What does a protein surface ask of a partner when an arginine, long and positively charged, stands among leucines and valines? That is the puzzle on this face of an SRPBCC domain-containing protein from Arthrobacter, and a small three-helix binder of 67 residues is the attempted answer. Nothing here comes from a laboratory: the structures are computed, and each effect is called by how a structure prediction model rates the interface.

Target sequence: MTDRIHLSGRARCSPQVLWHTLVDNRAAWWPDMDFAPHPGAPLQERWMEDGVEHISRGTVLAVAPEKLLSFRWTAPDWEAHTVVSFELIPADDDGGGSGGATDVAVTESGFSGLKSGPELSEAHREGWAFHLANLIEQAEK
Starting binder sequence: KGKIKFGAMSDEEILSIFQSIVEALKNSGGAKAAVDEAYDYFALIFDEDDFSPELKEKIKKFAKELQ

Computed backbone of the complex, before any changes:
Amino acid sequence: MTDRIHLSGRARCSPQVLWHTLVDNRAAWWPDMDFAPHPGAPLQERWMEDGVEHISRGTVLAVAPEKLLSFRWTAPDWEAHTVVSFELIPADDDGGGSGGATDVAVTESGFSGLKSGPELSEAHREGWAFHLANLIEQAEK
Amino acid sequence: KGKIKFGAMSDEEILSIFQSIVEALKNSGGAKAAVDEAYDYFALIFDEDDFSPELKEKIKKFAKELQ
Repeated sequence: MTDRIHLSGRARCSPQVLWHTLVDNRAAWWPDMDFAPHPGAPLQERWMEDGVEHISRGTVLAVAPEKLLSFRWTAPDWEAHTVVSFELIPADDDGGGSGGATDVAVTESGFSGLKSGPELSEAHREGWAFHLANLIEQAEK
Repeated sequence: KGKIKFGAMSDEEILSIFQSIVEALKNSGGAKAAVDEAYDYFALIFDEDDFSPELKEKIKKFAKELQ
């Protein structure tokens, strides 16, 4: 059983632009997710699949502008929370042309505390691949 | 392995993150529970081998002063 997910990519933009996209312009790439970027803020993701509503709820844990966003979340049938972190790292790309480049990584940990951990980890990996690609695409616009 | 590396973050920034997590969680479960959860969060996210002894002591001191 894999206890964690770790995916990364590179956006051809500055850490400032990527951060804005991640937290301030989130509706453009992750419209189902709602939170304010403050420690302690409630977090909710709500989406529909085949007429069934899926709701995840959590709390924003860490906000280090242009560097780290972390939150924990759970769902009604989960036995525990998992923890999600987005890390932004300035990248050395093409001599730092206009806008620069930034590596971004998303990590989710804690699936070993869940009965359906292996299935959830598999599904969440696919979901993060989708979200990460959309984040980068949006940030590069 | 797989934990986030914060080579660009100072000891002061890392301490500030711990403090923010405690404050974020304190309102829902009290200071002791919030500290316990913040340590659990740090263990999931950070590699403690990257922390200086001084940083570890500052975190411990903050946690004790809250309780």

The arginine is the target's R72. Near it lie the target's L61, V83 and H81; further along the strands are K67, L68, E87 and I89, and P39 and G40 sit at another edge. In the starting model, binder helix 1 lays F6 against the target's L68 and E87. Helix 2 pairs E13 with K67 and rests I21 and L25 on L61. Helix 3 pairs E37 with R72 and sets Y41 against L61 and V83. Each variant below is compared with the running best, the strongest design so far by prediction, and its substitutions are kept only if it is predicted to do better.

Problem: Where does the M9→Q variant land relative to the running best, by prediction?

Solution: On par, so M9 stays. This binder residue sits in the loop after helix 1, where methionine lies against the target's K67. Glutamine only grazes that lysine. The likely reading is that one loose contact with a flexible, charged side chain contributes little, so thinning it costs little.

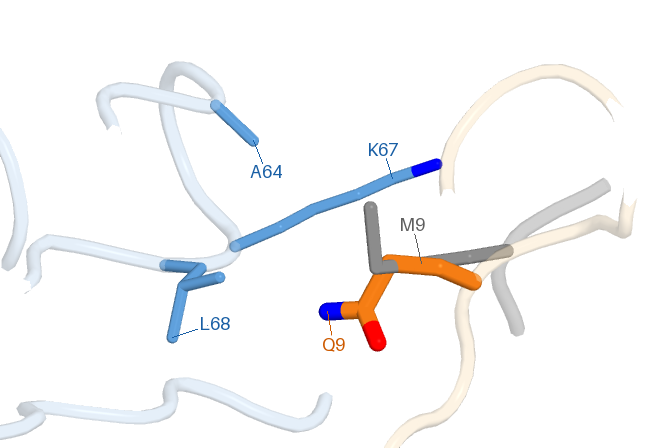
Close-up of M9→Q, with the old side chain in gray, the new one in orange and the target's A64, K67 and L68 in blue. Each close-up shows one of several predicted models, with close polar atoms joined by dashes; some don't hold up in repeat predictions, and the text doesn't count them.

Problem: Claim: the I4→H/L25→R variant is predicted to be a better binder than the running best. Agree or disagree?

Solution: Disagree; it is predicted to be about equal, and neither substitution is kept. I4, on helix 1, only brushes the target's E87, and histidine there has no lasting contact. L25, on helix 2, rests on the target's L61; arginine instead comes near R72, positive beside positive. That should be unfavorable, yet the prediction holds level. The binder also shifts its pose, and the contacts do not show what makes up the difference.

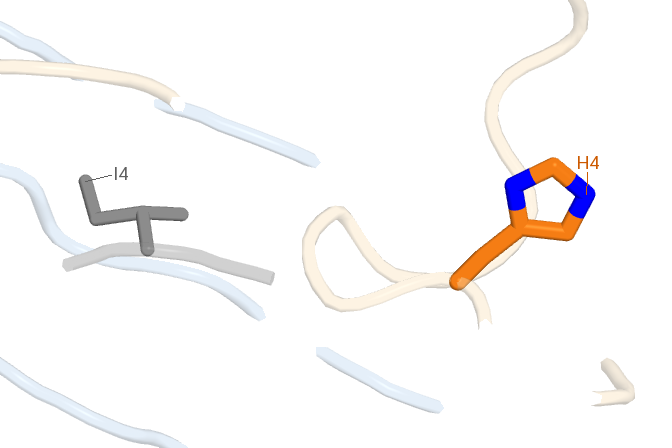
Close-up of I4→H, with the old binder laid onto the new pose and no target residue close enough to be drawn.

Problem: Judge the Y41→N/L44→T variant: is binding to the target predicted to drop?

Solution: No, it is predicted to hold steady, and the running best is unchanged. Both residues are on helix 3. Asparagine at 41 still meets the target's L61 and V83, as tyrosine does. Threonine at 44 keeps V83 but gives up leucine's contact with S109. Elsewhere, the backbone of the binder's A8 gains a hydrogen bond to K67. Smaller, more polar side chains seem tolerable here, perhaps because most of the old contacts survive.

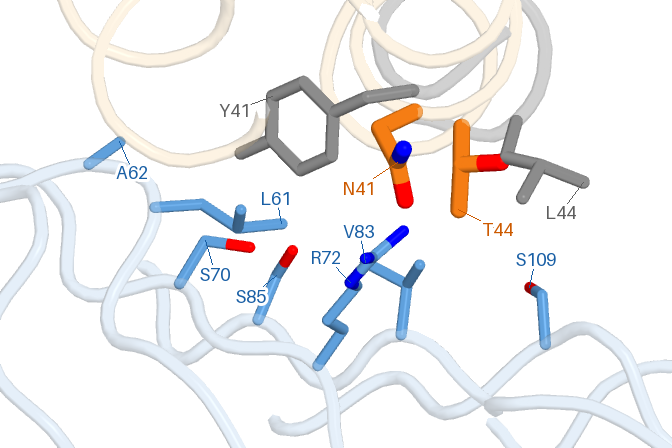
Close-up of Y41→N and L44→T, with the target's L61, A62, S70, R72, V83, S85 and S109.

Problem: I'd be much obliged if you could tell me whether E37→Y/Y41→H is predicted to improve the affinity of this binder for the target.

Solution: No, predicted affinity drops, and both substitutions are set aside. Before the change, E37 on helix 3 forms a salt bridge with the target's R72, and Y41, on the same helix, rests on L61 and V83. Afterward the model offers no placement it trusts, so the new contacts cannot be read. A bulky tyrosine at 37 may fit poorly, but the two changes arrive together and neither can be blamed alone.

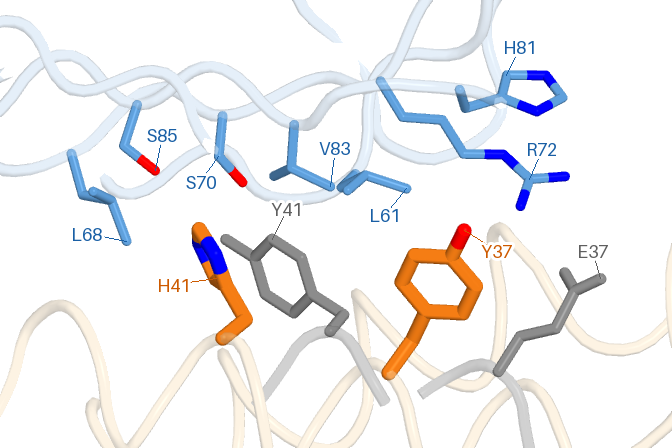
Close-up of Y41→H and E37→Y, with the target's L61, L68, S70, R72, H81, V83 and S85.

Problem: Would E13→M/Y41→H be expected to hurt how this binder sticks to the target?

Solution: No, likely no real effect; the running best stands. On helix 2, E13 trades its salt bridge with the target's K67 for methionine's nonpolar contact with the same lysine. On helix 3, histidine at 41 keeps tyrosine's contacts with L61 and V83, and adds R72, both by touching it and by a hydrogen bond. Histidine can be polar and still lie against leucine, which may be why it is tolerated. This also shifts suspicion for the previous loss toward tyrosine at 37, though the partner substitution differs.

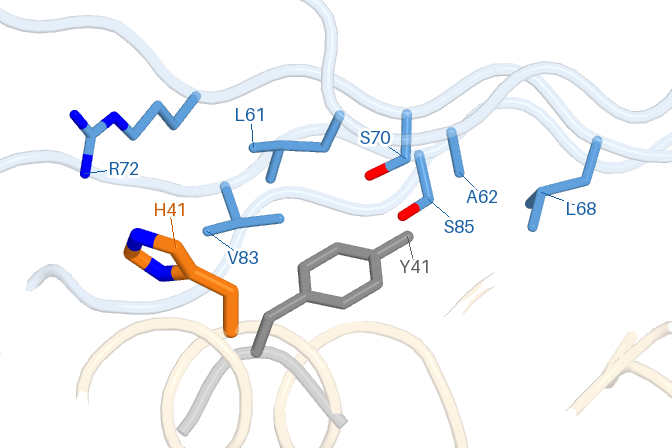
Close-up of Y41→H, with the target's L61, A62, L68, S70, R72, V83 and S85.

Problem: How does I17→V/I21→R look for predicted binding?

Solution: Poor; binding is predicted to deteriorate, and both isoleucines stay. They sit on helix 2, I17 skimming the target's A62, A64 and L68, and I21 resting on L61. The variant has no pose the model is sure of, so its contacts are unknown. Valine is a mild change from isoleucine, whereas arginine puts a charge where a nonpolar side chain had met a leucine. That makes I21→R the likelier culprit, though the pair does not prove it.

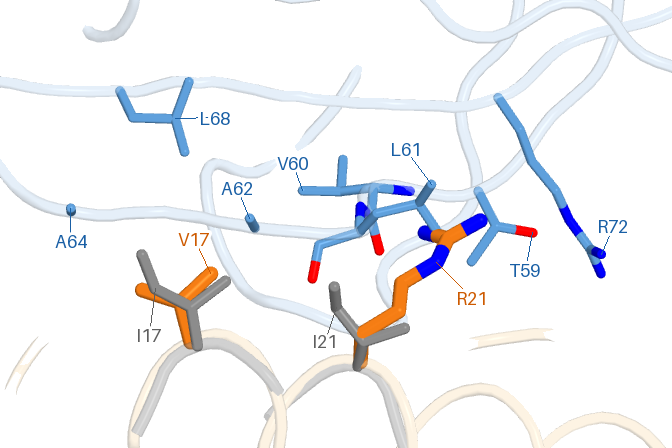
Close-up of I21→R and I17→V, laid onto the earlier design's pose, with the target's T59, V60, L61, A62, A64, L68 and R72.

Problem: Where does the K1→S/F6→L variant land relative to the running best, by prediction?

Solution: Above it, so S1 and L6 are carried forward. K1, at the start of the chain, has no lasting contact, and serine there just brushes the target's R4. F6, on helix 1, rests on L68 and E87; leucine lets both go. In exchange, I4 now lies against L68, and the backbones of K5 and A8 hydrogen-bond to E87 and K67. A smaller side chain at 6 may let its neighbors in, but the gain belongs to the pair.

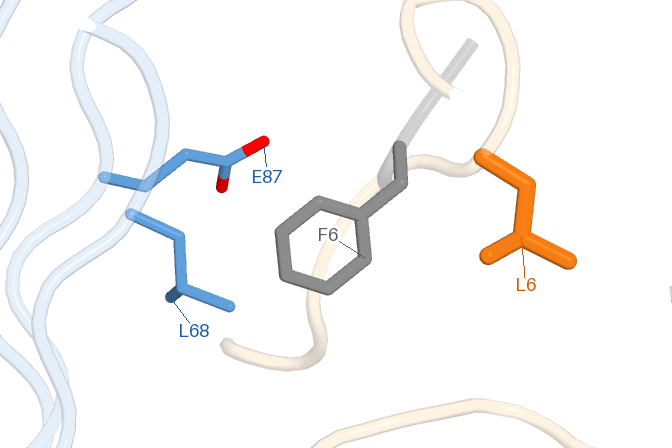
Close-up of F6→L, with the target's L68 and E87.

Problem: Claim: the A8→L variant is predicted to be a better binder than the running best. Agree or disagree?

Solution: Disagree; it is predicted to be about equal, and A8 stays for now. This helix 1 residue holds the target's K67 through its backbone, so the hydrogen bond survives the change of side chain. Leucine adds contact with I89, nonpolar against nonpolar. That is a sensible match, but evidently too small to move the prediction on its own.

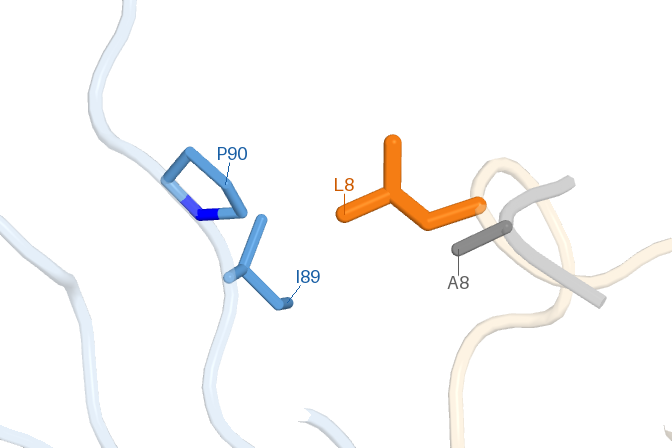
Close-up of A8→L, with the target's I89 and P90.

Problem: Judge the A8→M variant: is binding to the target predicted to drop?

Solution: No, it is predicted to hold steady, and alanine remains. Again the backbone at 8 keeps its hydrogen bond to the target's K67. Methionine's longer side chain reaches P90, where leucine had found I89. Two nonpolar side chains thus find two different neighbors with the same level result, which suggests that extra nonpolar contact at this spot is welcome but weak.

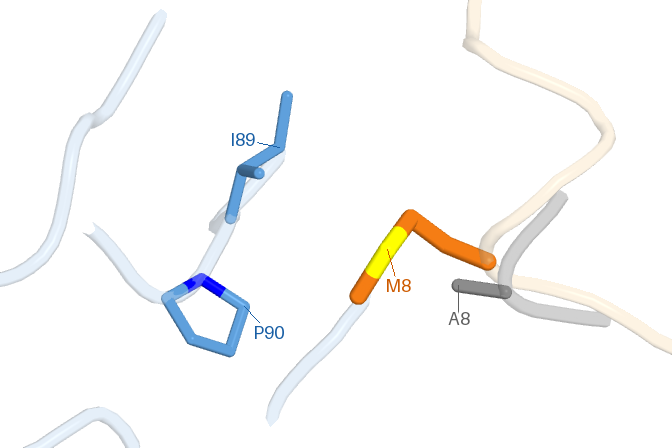
Close-up of A8→M, with the target's I89 and P90.

Problem: I'd be much obliged if you could tell me whether E13→L/S20→L is predicted to improve the affinity of this binder for the target.

Solution: No, predicted affinity drops, and E13 and S20 are retained. Both are on helix 2, E13 in a salt bridge with the target's K67 and S20 against P39. The variant settles in a different pose, with L13 against V83, S109 and G110, and L20 against S85. Losing the salt bridge is not a full explanation, since methionine at 13 was tolerated. Two added nonpolar side chains may favor a different, weaker seating.

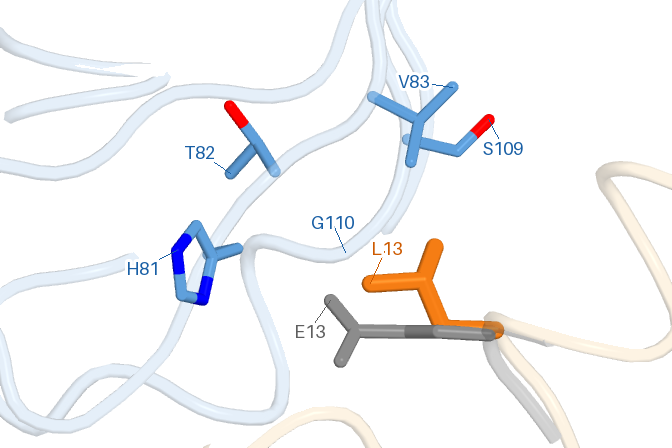
Close-up of E13→L, with the old binder laid onto the new pose and the target's H81, T82, V83, S109 and G110.

Problem: Would I21→K/Y41→F be expected to hurt how this binder sticks to the target?

Solution: Yes, it is predicted to hurt, and by a large margin; neither substitution is kept. In the running best, I21 on helix 2 rests on the target's L61, while Y41 on helix 3 touches L61, R72 and V83 and hydrogen-bonds to R72. The variant has no reliable pose. Lysine brings a charge to a leucine, and phenylalanine lacks the hydroxyl tyrosine needs for its hydrogen bond. Either could matter, and arginine at 21 also sat in a losing pair.

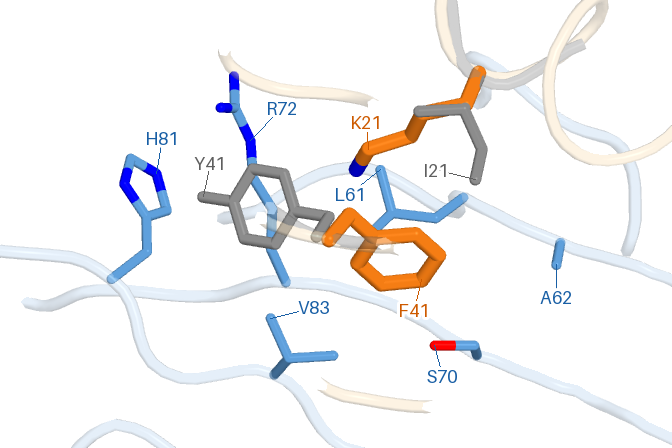
Close-up of Y41→F and I21→K, laid onto the earlier design's pose, with the target's L61, A62, S70, R72, H81 and V83.

Problem: How does K3→Q/Y41→W look for predicted binding?

Solution: Poor; binding is predicted to deteriorate, and the running best keeps K3 and Y41. On helix 1, K3 lies against the target's R4 despite their like charges; glutamine has no lasting contact. On helix 3, tryptophan touches L61, R72, V83 and also H81, but tyrosine's hydrogen bond to R72 is gone. I45 gains contact with S70. More aromatic surface does not seem to make up for the lost polar contact, though K3→Q may share the blame.

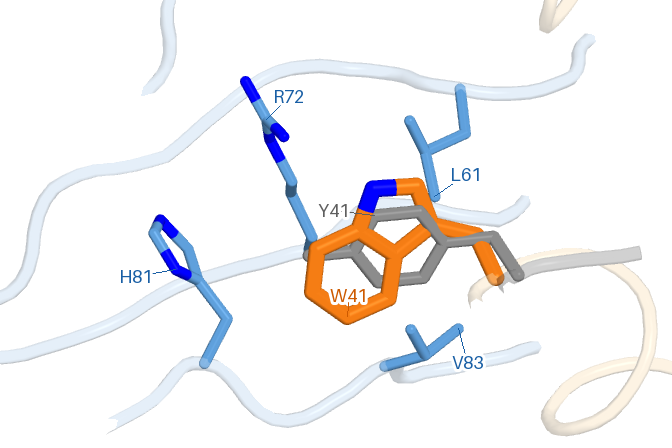
Close-up of Y41→W, with the target's L61, R72, H81 and V83.

Problem: Where does the E37→A variant land relative to the running best, by prediction?

Solution: On par, so E37 stays. Alanine gives up the salt bridge between this helix 3 residue and the target's R72 and touches nothing steadily. Far away, the backbone of the binder's G2 gains a hydrogen bond to R4. The bridge therefore seems worth little here, perhaps because a charged pair at a surface also gives up contact with water. It follows that the earlier loss with tyrosine at 37 probably reflects more than a missing charge.

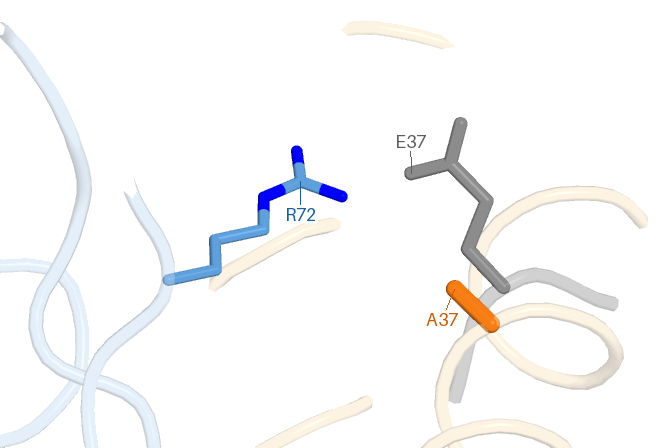
Close-up of E37→A, with the target's R72.

Problem: Claim: the K5→L/A8→L variant is predicted to be a better binder than the running best. Agree or disagree?

Solution: Agree, it is predicted to bind better, and L5 and L8 join the running best. On helix 1, K5 had offered only a backbone hydrogen bond to the target's E87; leucine lies against K67, L68, E87 and I89. Position 8 keeps its backbone hydrogen bond to K67. I4 leaves L68 and E87 for I89. Since A8→L alone was level, K5→L probably matters most, by itself or with L8, by giving nonpolar L68 and I89 a nonpolar partner.

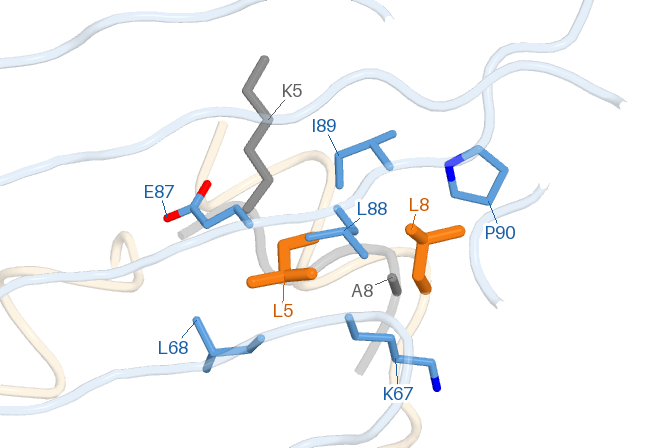
Close-up of K5→L and A8→L, with the target's K67, L68, E87, L88, I89 and P90.

Problem: Judge the A24→I variant: is binding to the target predicted to drop?

Solution: No, it is predicted to climb, and I24 is carried forward. On helix 2, alanine merely skims the target's P39, G40 and V60, while isoleucine sits firmly against P39, G40 and L61. I17 gains A62, and Y41 gains hydrogen bonds to R72 and H81. The price is M9's contact with K67, S20's with P39 and L25's with L61. This is a single substitution, so the gain is its own; a larger nonpolar side chain probably fills space that alanine leaves open.

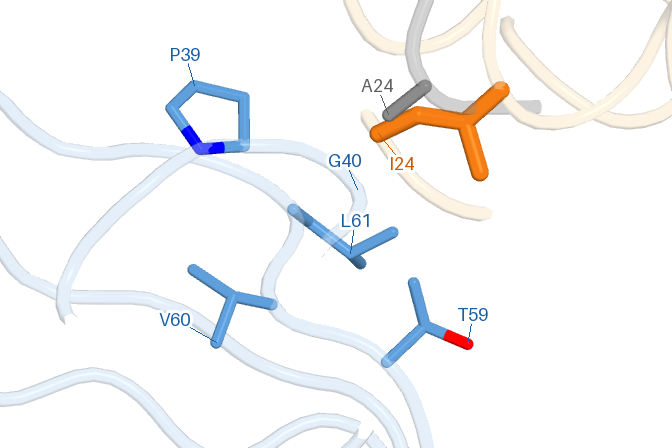
Close-up of A24→I, with the target's P39, G40, T59, V60 and L61.

Problem: I'd be much obliged if you could tell me whether L8→R/F46→I is predicted to improve the affinity of this binder for the target.

Solution: No, predicted affinity drops a long way, and L8 and F46 remain. Arginine at 8, on helix 1, keeps the backbone hydrogen bond to the target's K67 but trades I89 for P90. In the loop after helix 3, F46 rests on L68; isoleucine does not. L5 loses I89, I17 loses A62, and Y41 swaps its hydrogen bond to R72 for one to S70. E37 regains its salt bridge with R72 and L25 touches R72, without rescuing the prediction. A positive charge near K67 and the loss of an aromatic contact are both plausible causes, and the pair does not separate them.

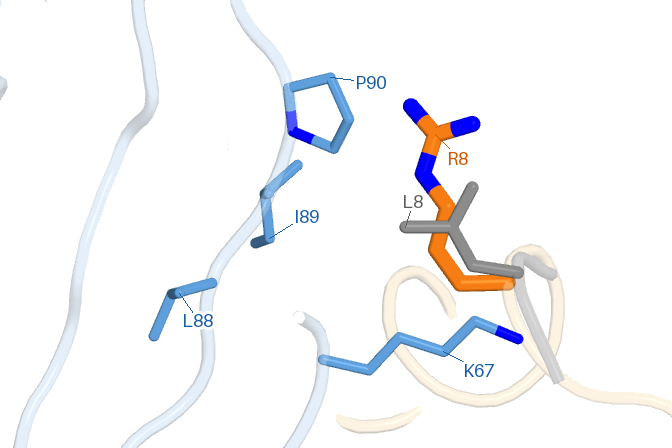
Close-up of L8→R, with the target's K67, L88, I89 and P90.

Problem: Would L8→W/Y41→M be expected to hurt how this binder sticks to the target?

Solution: Yes, it is predicted to hurt, and the running best is unchanged. Tryptophan at 8 keeps the backbone hydrogen bond to the target's K67, touches K67 and P90, and adds a side-chain hydrogen bond to the backbone of L88, but leaves I89. L5 loses K67 and L68, although M9 picks up both and E13 touches K67. On helix 3, methionine only skims L61, R72 and V83, while tyrosine's hydrogen bonds to R72 and H81 vanish; I45 also loses L61. Methionine's poor hydrogen bonding is a likely part of the loss, but tryptophan may contribute.

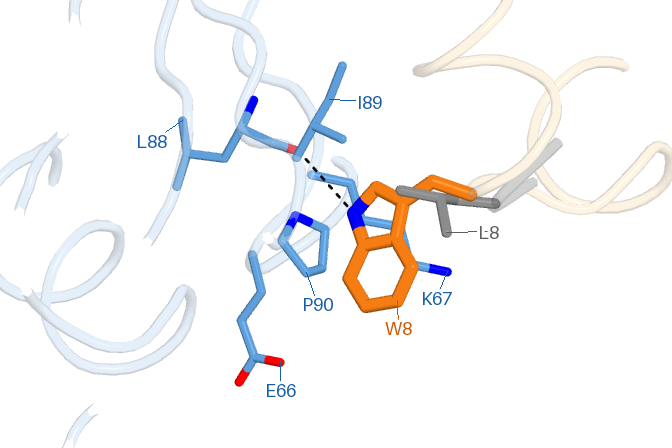
Close-up of L8→W, with the target's E66, K67, L88, I89 and P90.

Problem: How does L25→N/Y41→D look for predicted binding?

Solution: Promising: binding is predicted to improve, and N25 and D41 enter the running best. On helix 2, leucine had just brushed the target's R72; asparagine hydrogen-bonds to it. On helix 3, aspartate gives up tyrosine's contact with V83 but stays against L61, forms a salt bridge with R72 and keeps a hydrogen bond to H81. L44 also gains G110. Polar and negative groups suit a positive arginine, which may explain the gain, though the two substitutions are not tested apart.

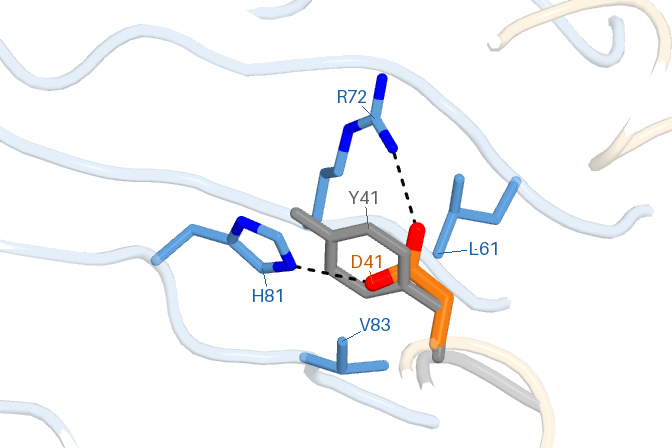
Close-up of Y41→D, with the target's L61, R72, H81 and V83.

This last variant is the overall best, predicted to be far better than the start. It carries K1→S, F6→L, K5→L, A8→L, A24→I, L25→N and Y41→D.

Final binder sequence: SGKILLGLMSDEEILSIFQSIVEINKNSGGAKAAVDEAYDDFALIFDEDDFSPELKEKIKKFAKELQ

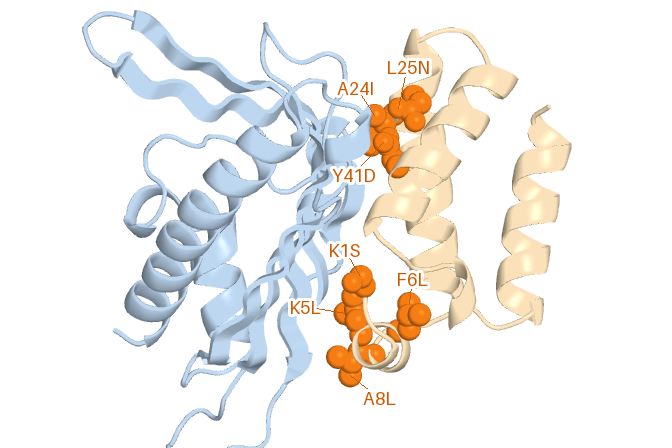
The whole final complex, with the target in pale blue, the binder in pale orange and the side chains that differ from the start as orange spheres.

So what does this target want from a binder? The predictions favor a nonpolar helix 1 face, with I4, L5 and L8 meeting I89 and L5 also covering L68. Position 8 gains little by itself, and arginine or tryptophan there appears only in losing pairs. On helix 2, isoleucine at 24 against P39, G40 and L61 has the clearest support, because it was tested alone. Position 21 should stay nonpolar against L61: lysine and arginine both sit in losing pairs.

Around R72 and H81, the predictions favor a polar or negative side chain at 41. Aspartate is in the best design, and histidine and asparagine were tolerated earlier, while phenylalanine, tryptophan and methionine all fall in losing pairs. Asparagine at 25 suits R72 too, though its share of the gain is unproven. A salt bridge is not valuable everywhere: E37 could become alanine at no predicted cost, though tyrosine there is suspect. E13 is worth keeping opposite K67; methionine was tolerated, but leucine came with a changed pose and a loss. Finally, F46 against L68 is best left alone, since its one replacement came in a variant predicted to be far worse.